The target here is a DUF6968 domain-containing protein from Pseudomonadota, and its binding site poses a mixed chemical problem. One side is a helix whose exposed face carries the hydrophobic residues L72, I76, V79 and I83, with charged K75, E80 and E82 set among them. The other side is built from strands and loops, where the aromatic rings of F42 and F62 lie near a basic residue, R38, and two acidic ones, D40 and D43. A binder has to cover greasy surface while answering charges of both signs only a few residues apart.

The binder is a nanobody, a single antibody domain that reaches its target mainly through three loops, CDR1, CDR2 and CDR3. Residues are numbered sequentially along each chain as shown. No experiment has tested any effect described here; structures and outcomes alike are computed predictions.

Target sequence: MLKINEIDIVVASREFEFRLEDGSTETYSVRVGMPYERDDGFDWCCPYELGTASSRRLRCAFGIDSIQALELAMKIIKVEIEIWERYRLDENTLKT

Starting nanobody: QVQLQESGGGLVQAGGSLTLSCAVSGLTSDDYAIGWFRQAPGKEREFVAAIRWSGGTTYYTDSVKGRFTISRDNAKNTVFLQMNSLKPEDTAVYYCAALLAPRDLGVYRPEYYQYWGQGTQVTVSS

Here is the predicted structure of the unmutated complex.
């Protein structure tokens, strides 16, 4: 199992609120952490965390340095947000 | 939600062939790669083959080159692994996985992949 350090320093974040059918609101959040060099010195991890309270996932984007790791994290996050937005629209036509 | 579902595993005699399928749903762009990995009991998960969705570039580990072919069906969002000349050492659980925003060297590393299927057993008897 890949070990990912918990995000200590948040360098960027974004939240989306959306309304459920029962009238309540739910939040999808993204947090990007400070890139760090992995212990073995092979690559860098830019940690990022995303999802709703019930589905949060902590992952790494891996690069040869901190800039590349951060760039890849932003690319992956963009795709993940698009996946989530499409899933919510297909599932139940939510409006925010 | 991204889902990957493997199928096509089974028992086959050495020298035989199998085709594995990976049905991909929930990915909304073409900036990804699909990889196949395998894990024998007591061993680490190892890279087998991968294909970039855009452009179709393929990658293979040395031990399967010439025997296995990875391909995709554009219309069905499905990736195939054709396995020929199977050997007992190919016995493993085979997993498909998705790598978002792939780089060439990243396809070989299982920890880089964001989404994983549940696996399908391939058993090659002597």
């Amino acid at each position: 199992m890949l070990k990912i350090n918990e995000i200590d320093i948040v360098v960027a974040s974004r939240e989306f609120e959306f309304r459920l059918e029962d009238g309540s609101t739910e939040t999808y959040s993204v947090r990007v952490g400070m890139p760090y060099e992995r212990d073995d010195g092979f690559d860098w991890c830019c940690p990022y965390e995303l999802g709703t309270a019930s589905s949060r996932r902590l992952r790494c984007a891996f690069g040869i340095d901190s800039i590349q790791a951060l760039e890849l994290a932003m690319k992956i996050i963009k795709v993940e947000i698009e996946i989530w937005e499409r899933y919510r629209l297909d599932e139940n036509t939510l409006k925010t | 939600q991204v889902q990957l579902q493997e199928s096509g595993g089974g028992l086959v005699q050495a020298g035989g062939s199998l085709t594995l399928s990976c049905a991909v749903s929930g990915l909304t762009s073409d900036d990804y790669a699909i990889g196949w990995f395998r894990q024998a009991p007591g061993k680490e998960r190892e890279f087998v083959a991968a294909i970039r969705w855009s452009g179709g570039t393929t990658y293979y580990t040395d031990s399967v080159k010439g025997r296995f072919t990875i391909s995709r069906d554009n219309a069905k969002n499905t990736v195939f692994l054709q396995m020929n000349s199977l050997k007992p050492e190919d016995t493993a659980v085979y997993y498909c996985a998705a790598l978002l925003a792939p780089r060439d060297l990243g396809v070989y590393r299982p920890e880089y992949y964001q989404y994983w299927g549940q696996g399908t057993q391939v058993t090659v008897s002597s």

In the starting model, CDR3 does most of the work. L100 and Y115 meet the helix, Q114 meets strand residue R59, and R109, E111 and Y112 face the loops and F62. T28 in CDR1 and the framework residues Q1 and V2 add contacts near the end of the helix. This sequence is the first parent sequence. A mutant replaces it only if it is predicted to bind more tightly.

## Mutant 1: E111D

This substitution shortens an acidic side chain in CDR3. In the parent sequence, E111 forms a salt bridge with target R38 and also touches L2 and F62.

Affinity is expected to stay about the same, so the parent sequence is kept. D111 still pairs with R38 and touches L2, but it no longer reaches F62. Elsewhere, binder L27 gains contact with I83, while R103 loses its hydrogen bond to Q68 and comes near the like charge of K75. The likely reason for so small an effect is that aspartate keeps the negative charge that R38 attracts.

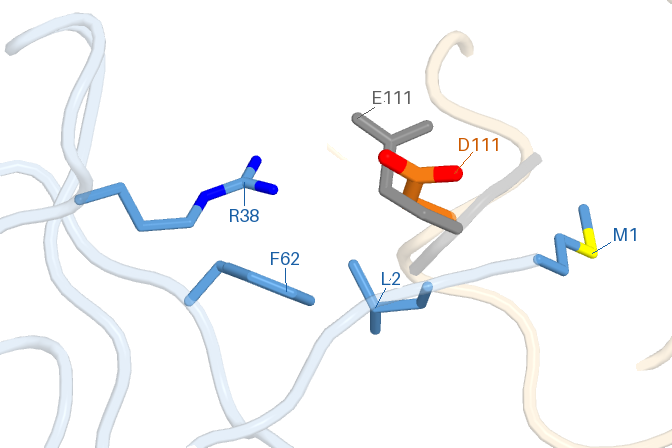
E111D beside target residues L2, R38 and F62, with the old side chain in gray, the new one in orange and the target's residues in blue. These views use one predicted model apiece and draw its polar contacts as dashes; only those that persist from model to model count as bonds in the text.

## Mutant 2: L100G/R109S/Y115F

Three CDR3 positions change together. L100 lies against I76, V79 and E80 on the target helix. R109 touches F42, close to the like charge of R38. Y115 contacts E80 and hydrogen-bonds to it.

The triple mutant is predicted to bind far more weakly, and the parent sequence remains in place. None of the three new residues can be placed reliably against the target. Glycine has no side chain to cover the hydrophobic helix, which may contribute to the loss, but the three substitutions are not separated here.

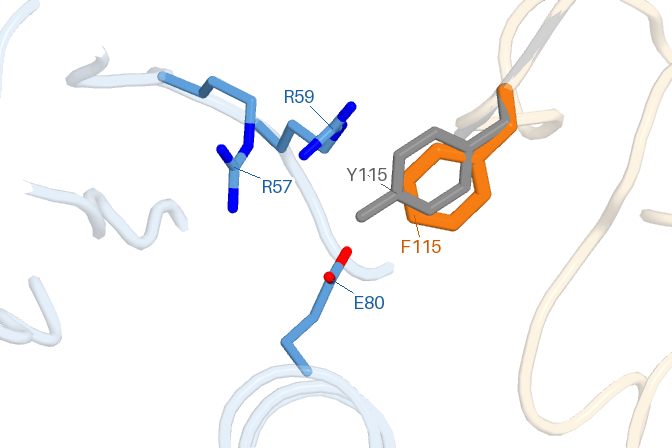
Y115F laid onto the earlier design's pose, with target residues R57, R59 and E80.

## Mutant 3: A101S/Y112F/Q114I

Again the substitutions all fall in CDR3. A101 makes a small contact with K75. Y112 rests on F62 and hydrogen-bonds to D43. Q114 lies against R59 and also hydrogen-bonds to it, through its backbone rather than its side chain.

A large reduction in affinity is expected, and the parent sequence stands. The model gives no dependable position for S101, F112 or I114. Phenylalanine lacks the hydroxyl group of tyrosine and so cannot replace its hydrogen bond to D43; that is one plausible source of the loss, though any of the three substitutions could be responsible.

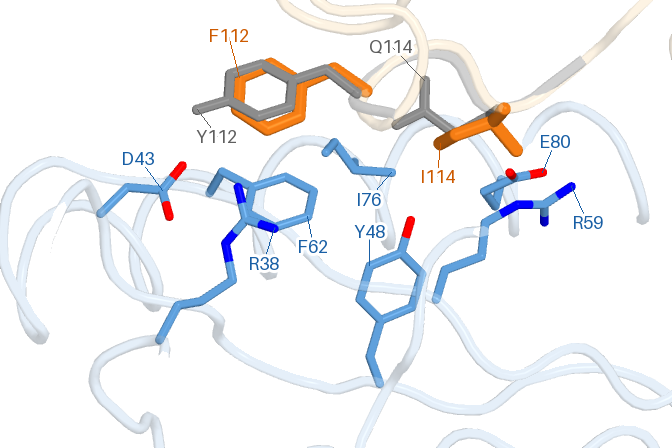
Y112F and Q114I laid onto the earlier design's pose, with target residues D43, R59, F62 and I76 among those drawn.

## Mutant 4: L100Y/E111F/Y112I

This mutant combines a larger, more polar residue at 100 with uncharged, hydrophobic residues at 111 and 112. The parent's L100 covers I76, V79 and E80; E111 pairs with R38 and touches L2 and F62; Y112 contacts F62 and hydrogen-bonds to D43.

Binding is predicted to be far weaker, so nothing is carried forward. The new side chains have no trustworthy placement at the interface. Losing the acid that pairs with R38 and the polar group that meets D43 may both matter, but the combination cannot show how much each contributes.

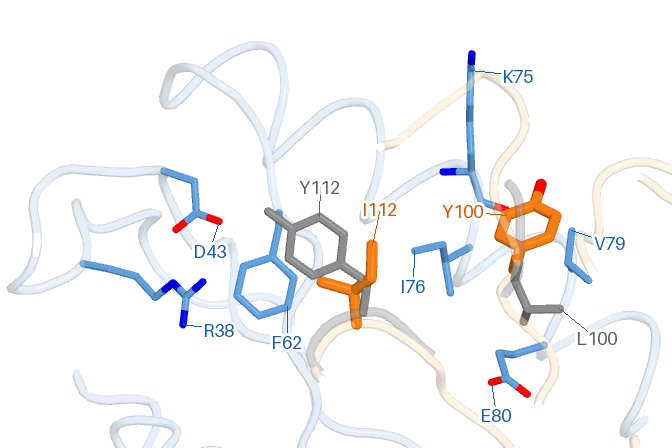
L100Y and Y112I laid onto the earlier design's pose, with target residues D43, F62, I76 and V79 among those drawn.

## Mutant 5: G26A/R109K/E111R

G26, in CDR1, has only a marginal contact with I83. R109 touches F42 near R38, and its replacement keeps the positive charge. At 111, the charge is reversed: the parent's E111 forms a salt bridge with R38 and contacts L2 and F62.

The model expects essentially unchanged affinity, and the parent sequence is retained. R111 stays on F62 and finds a new salt-bridge partner in D43, despite lying near the like charge of R38. K109 makes no lasting contact, and A26 is as marginal as the glycine before it. Around them, D31 gains V79, A101 gains I76 and Y115 gains R59, while the hydrogen bonds from R103 to Q68 and from Y112 to D43 disappear. The site offers charges of both signs, which probably explains how a reversed charge can be accommodated.

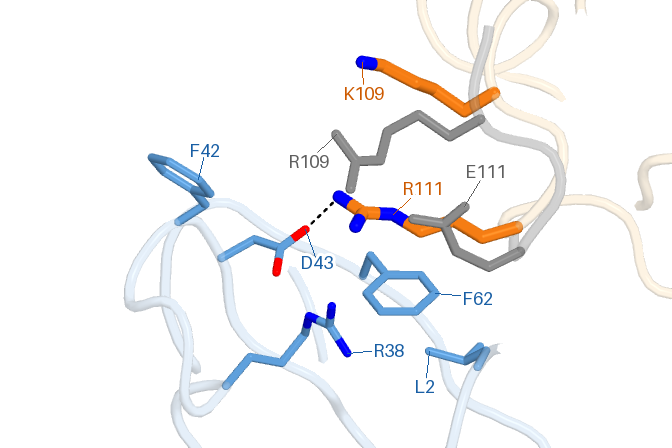
R109K and E111R with target residues R38, F42, D43 and F62.

## Mutant 6: S29W

Here a small polar residue in CDR1 becomes a large aromatic one. S29 has only slight contact with V79 on the target helix.

This substitution is expected to reduce affinity, and the parent sequence is unchanged. W29 does not settle into a reliable position. With hydrophobic V79 and I76 nearby, an aromatic ring might look welcome, so polarity alone does not account for the result; the likelier problem is the bulk of tryptophan.

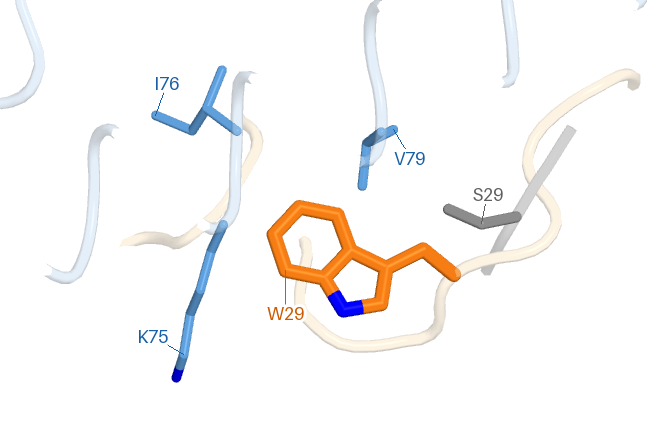
S29W with target residues K75, I76 and V79.

## Mutant 7: L100M/Y112L/Y115H

L100, which covers I76, V79 and E80, becomes another hydrophobic residue. Y112 gives up the ring that contacts F62 and the hydroxyl group of tyrosine, along with its hydrogen bond to D43. Y115, which contacts E80 and hydrogen-bonds to it, becomes histidine.

Predicted affinity falls sharply, leaving the parent sequence as it was. All three replacements lack a dependable pose. Methionine at least preserves hydrophobic character, so the loss of polar groups at the two tyrosines is a reasonable suspect, but no single substitution can be blamed.

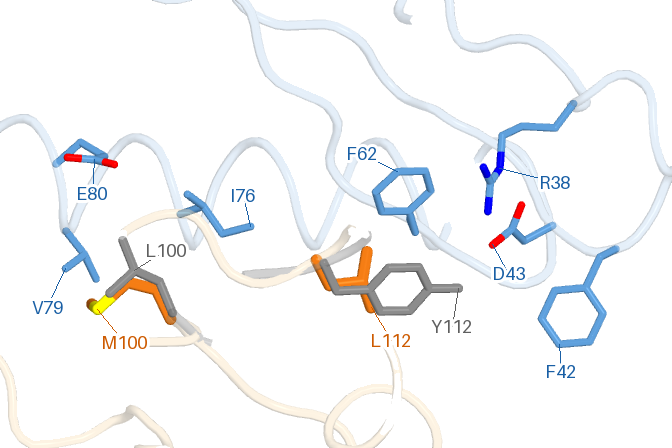
L100M and Y112L laid onto the earlier design's pose, with target residues D43, F62, I76 and V79 among those drawn.

## Mutant 8: L100I

This single substitution exchanges one branched hydrophobic side chain for another of the same size. L100 lies against I76, V79 and E80.

No real change in affinity is predicted, and the parent sequence is kept. I100 touches the same three target residues. The similar size and hydrophobicity of the two side chains probably make them interchangeable here.

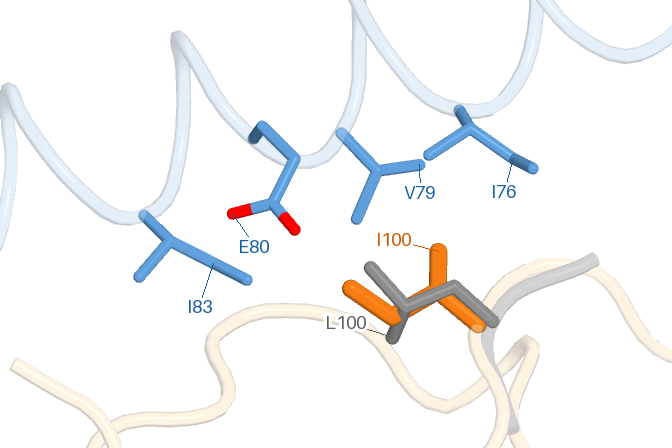
L100I with target residues I76, V79, E80 and I83.

## Mutant 9: T28S/R109F/E111Q

T28 in CDR1 touches R86. In CDR3, R109 contacts F42 close to R38, and E111 contacts L2 and F62 while forming a salt bridge with R38. The substitutions trim the first side chain and remove the charge from the other two.

This mutant is predicted to bind far more weakly, and the parent sequence holds. S28, F109 and Q111 all lack a credible position in the model. Glutamine is close to glutamate in size but is neutral, so the lost attraction to R38 may contribute; the effects of the other two substitutions remain mixed in with it.

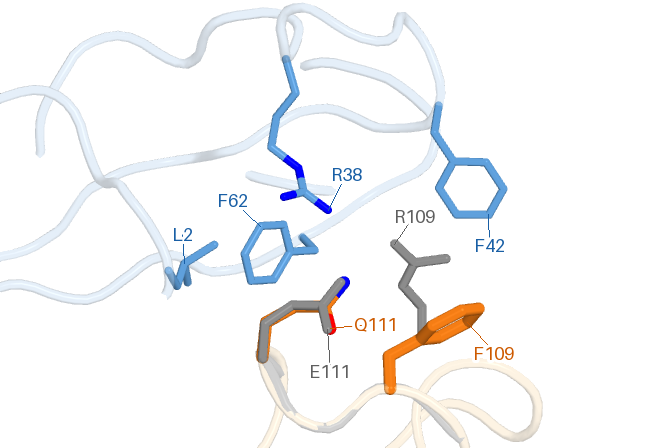
R109F and E111Q laid onto the earlier design's pose, with target residues L2, R38, F42 and F62.

## Mutant 10: Q114E

A neutral side chain near the end of CDR3 becomes acidic. Q114 lies against R59, and its backbone hydrogen-bonds to the same residue.

The expected loss of affinity is large, so the parent sequence stays. E114 cannot be positioned with confidence. The contacts do not explain this result: a negative charge should suit positively charged R59, and the hydrogen bond does not depend directly on the side chain.

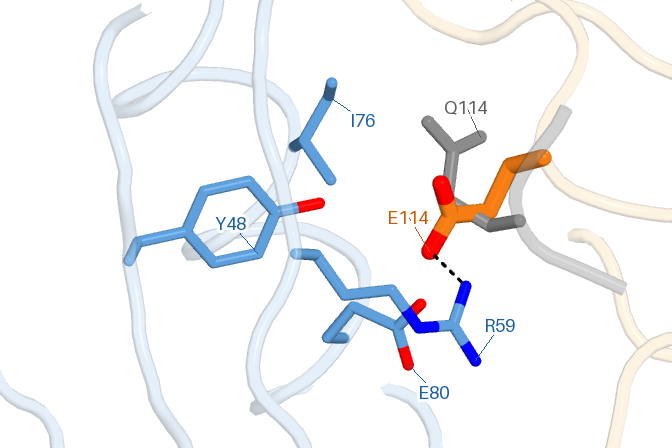
Q114E with target residues Y48, R59, I76 and E80.

## Mutant 11: R109D

This substitution reverses the charge at 109 and shortens the side chain. R109 touches F42 and lies near R38, which carries the same charge.

Weaker binding is predicted, and the parent sequence is not replaced. D109 has no reliable placement. Although an acid could in principle attract R38, target D40 and D43 are also in this region, and repulsion from them is a likely reason for the loss.

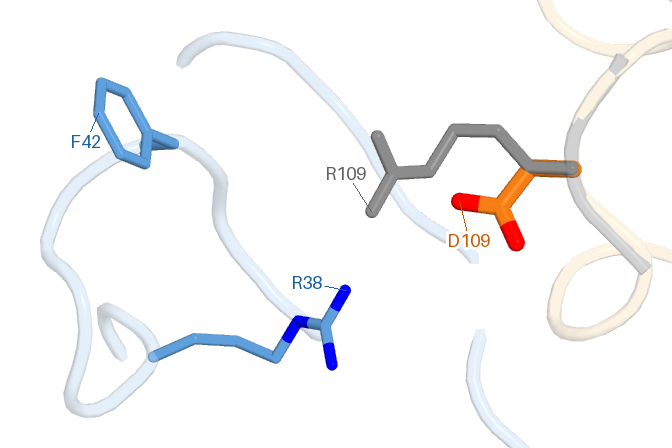
R109D with target residues R38 and F42.

## Mutant 12: A101F

A very small side chain in CDR3 becomes a large aromatic one. A101 touches only K75 on the target helix.

This mutant is predicted to bind more tightly, and it becomes the new parent sequence. F101 reaches L72, K75, I76 and V79, while Q114 loses its side-chain contact with R59. The gain probably comes from covering more of the helix's hydrophobic surface.

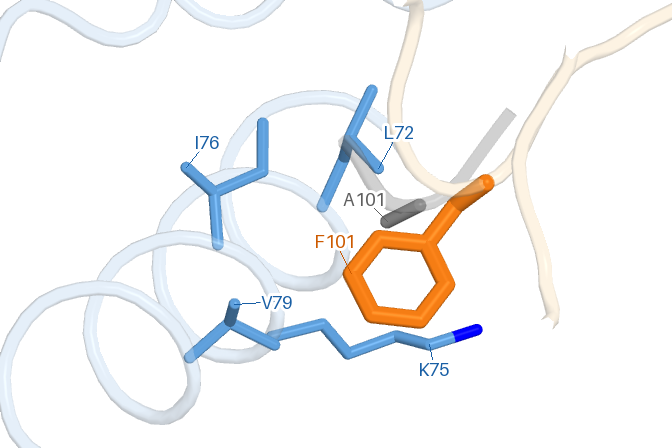
A101F with target residues L72, K75, I76 and V79.

## Mutant 13: T28N

This substitution is made in the parent sequence that carries F101. There, T28 in CDR1 hydrogen-bonds to E82 and touches R86.

Affinity is expected to be about the same, so T28 is retained. N28 keeps the hydrogen bond to E82 but leaves R86, and framework residue Q1 loses contact with Y87. Both side chains are small and polar, which likely explains why the exchange matters little.

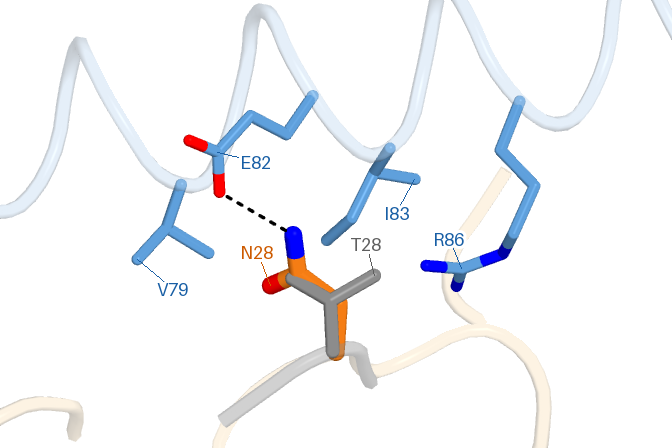
T28N with target residues V79, E82, I83 and R86.

## Mutant 14: T28N/S29T/G55S

T28N returns, now joined by two small substitutions. T28 hydrogen-bonds to E82 and touches R86, S29 has a marginal contact with V79, and G55 in CDR2 has no steady contact with the target.

The combination is expected to enhance affinity, and all three substitutions enter the parent sequence. N28 keeps its bond to E82 and now touches V79 and I83. T29 remains marginal and S55 makes no steady contact. In CDR3, D104 gains a hydrogen bond to Q68 and L105 reaches D43, while R103 leaves Q68 and nears K75. Q1 and V2 lose their contacts with Y87 and I83. Since T28N alone changes little, the benefit seems to need S29T, G55S or both, but the contacts do not show why.

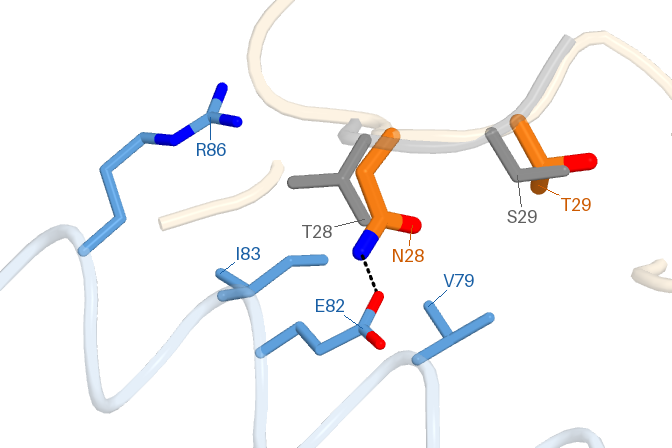
T28N and S29T with target residues V79, E82, I83 and R86.

## Mutant 15: F101V

The aromatic residue at 101 becomes a smaller hydrophobic one. F101 in the parent sequence lies against K75, I76 and V79.

Affinity is predicted to drop steeply, and F101 is kept. V101 has no steady contact with the target. L100 shifts to L72 and K75 but leaves V79, and V2 regains I83. N28 loses both its hydrogen bond to E82 and its contact with I83. Valine is hydrophobic too, so the smaller size of its side chain is the probable weakness.

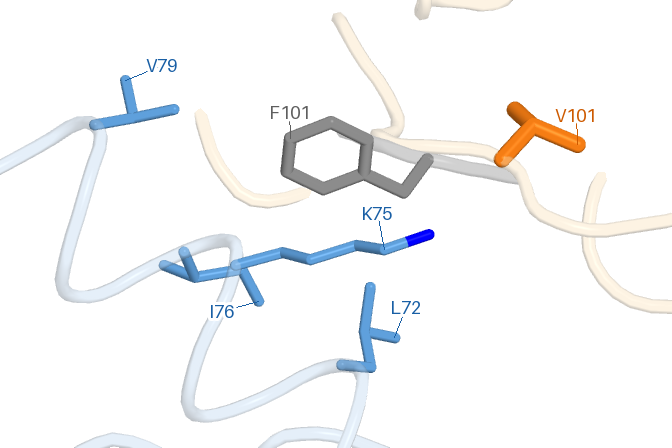
F101V with target residues L72, K75, I76 and V79.

## Mutant 16: N28T/F101A/R109Y

Two of these substitutions restore residues from the starting nanobody. N28 contacts V79 and I83 and hydrogen-bonds to E82; F101 covers K75, I76 and V79. The third replaces R109, which in the current parent sequence forms salt bridges with D40 and D43 and touches F42, still near R38.

The mutant is predicted to bind far more weakly, and the parent sequence is unchanged. None of the new residues has a reliable pose. Losing the large ring at 101 and the positive charge facing two acids could both contribute, but their shares cannot be separated.

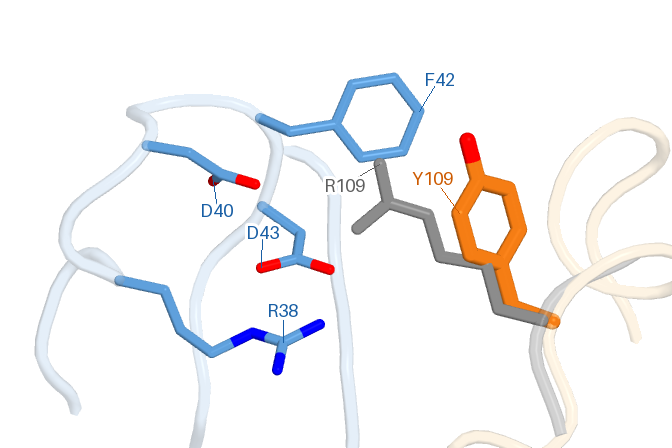
R109Y laid onto the earlier design's pose, with target residues R38, D40, F42 and D43.

## Mutant 17: L100I/R109G/Y115F

L100 contacts I76 and V79. R109 forms salt bridges with D40 and D43 and touches F42. Y115 contacts E80 and hydrogen-bonds to it.

A large loss of affinity is expected, and the parent sequence stands. The model finds no dependable placement for I100, G109 or F115. L100I alone has little effect in the starting nanobody, so suspicion falls on the lost charge at 109 or the lost hydroxyl group at 115, though the combination leaves this open.

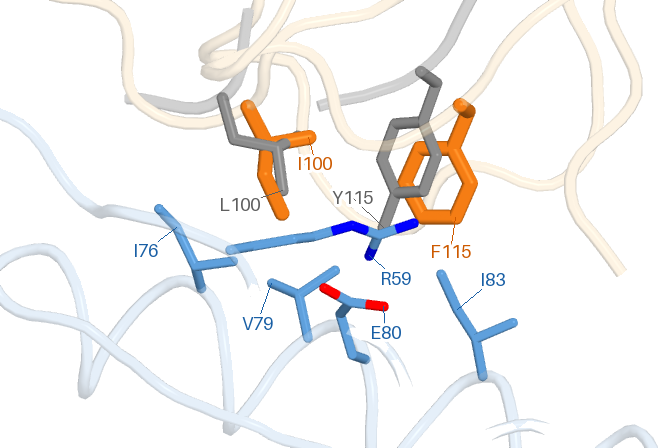
L100I and Y115F with target residues R59, I76, V79 and E80 among those drawn.

## The final nanobody

The best design is the parent sequence left by mutant 14. It differs from the starting nanobody by T28N, S29T, G55S and A101F, and is predicted to bind much more tightly. Confidence in its modelled interface is moderate.

Final nanobody: QVQLQESGGGLVQAGGSLTLSCAVSGLNTDDYAIGWFRQAPGKEREFVAAIRWSSGTTYYTDSVKGRFTISRDNAKNTVFLQMNSLKPEDTAVYYCAALLFPRDLGVYRPEYYQYWGQGTQVTVSS

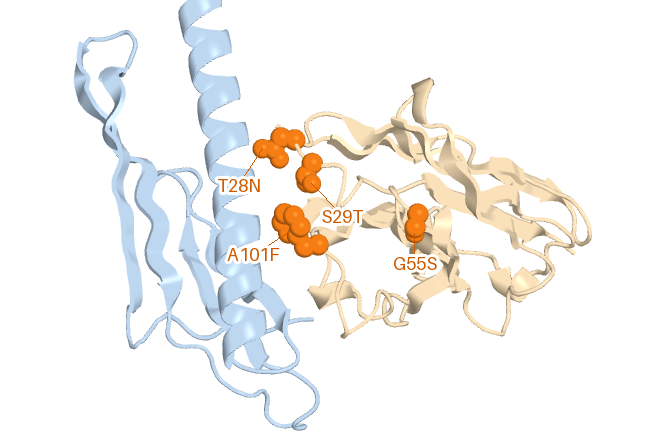
The whole final complex, with the target in pale blue, the binder in pale orange and the side chains that differ from the start shown as orange spheres.

## What this target wants from a binder

The predictions favor a binder that covers the helix with hydrophobic side chains and meets the loops with charge. The clearest position is 101, where a large aromatic residue suits the surface formed by K75, I76 and V79. Alanine is improved upon by phenylalanine, and valine is a poor substitute for it. Beside it, position 100 accepts leucine or isoleucine; glycine, tyrosine and methionine appear only in weakened combinations, so none is ruled out on its own.

At 109, a positive charge is the best-supported choice, facing D40 and D43. Aspartate alone weakens predicted binding, and every uncharged residue tried there belongs to a much weaker combination, while lysine appears in one that holds its affinity. Position 111 seems to want a charge, but not strictly a negative one: glutamate or aspartate can pair with R38, and arginine can turn to D43. Neutral replacements there occur only in combinations that lose heavily.

Tyrosines at 112 and 115 are worth keeping for their hydrogen bonds to D43 and E80, although neither has been changed alone. Glutamine at 114 is also best kept: glutamate is strongly disfavored there, for reasons the contacts do not reveal.

In CDR1, small polar residues suit positions 28 and 29, where asparagine can reach E82 and tryptophan at 29 is disfavored. Serine at 55 comes with an improved combination, but its own value is unknown. What the predictions advise against is a small side chain at 101, an acid at 109 or 114, and bulk at 29.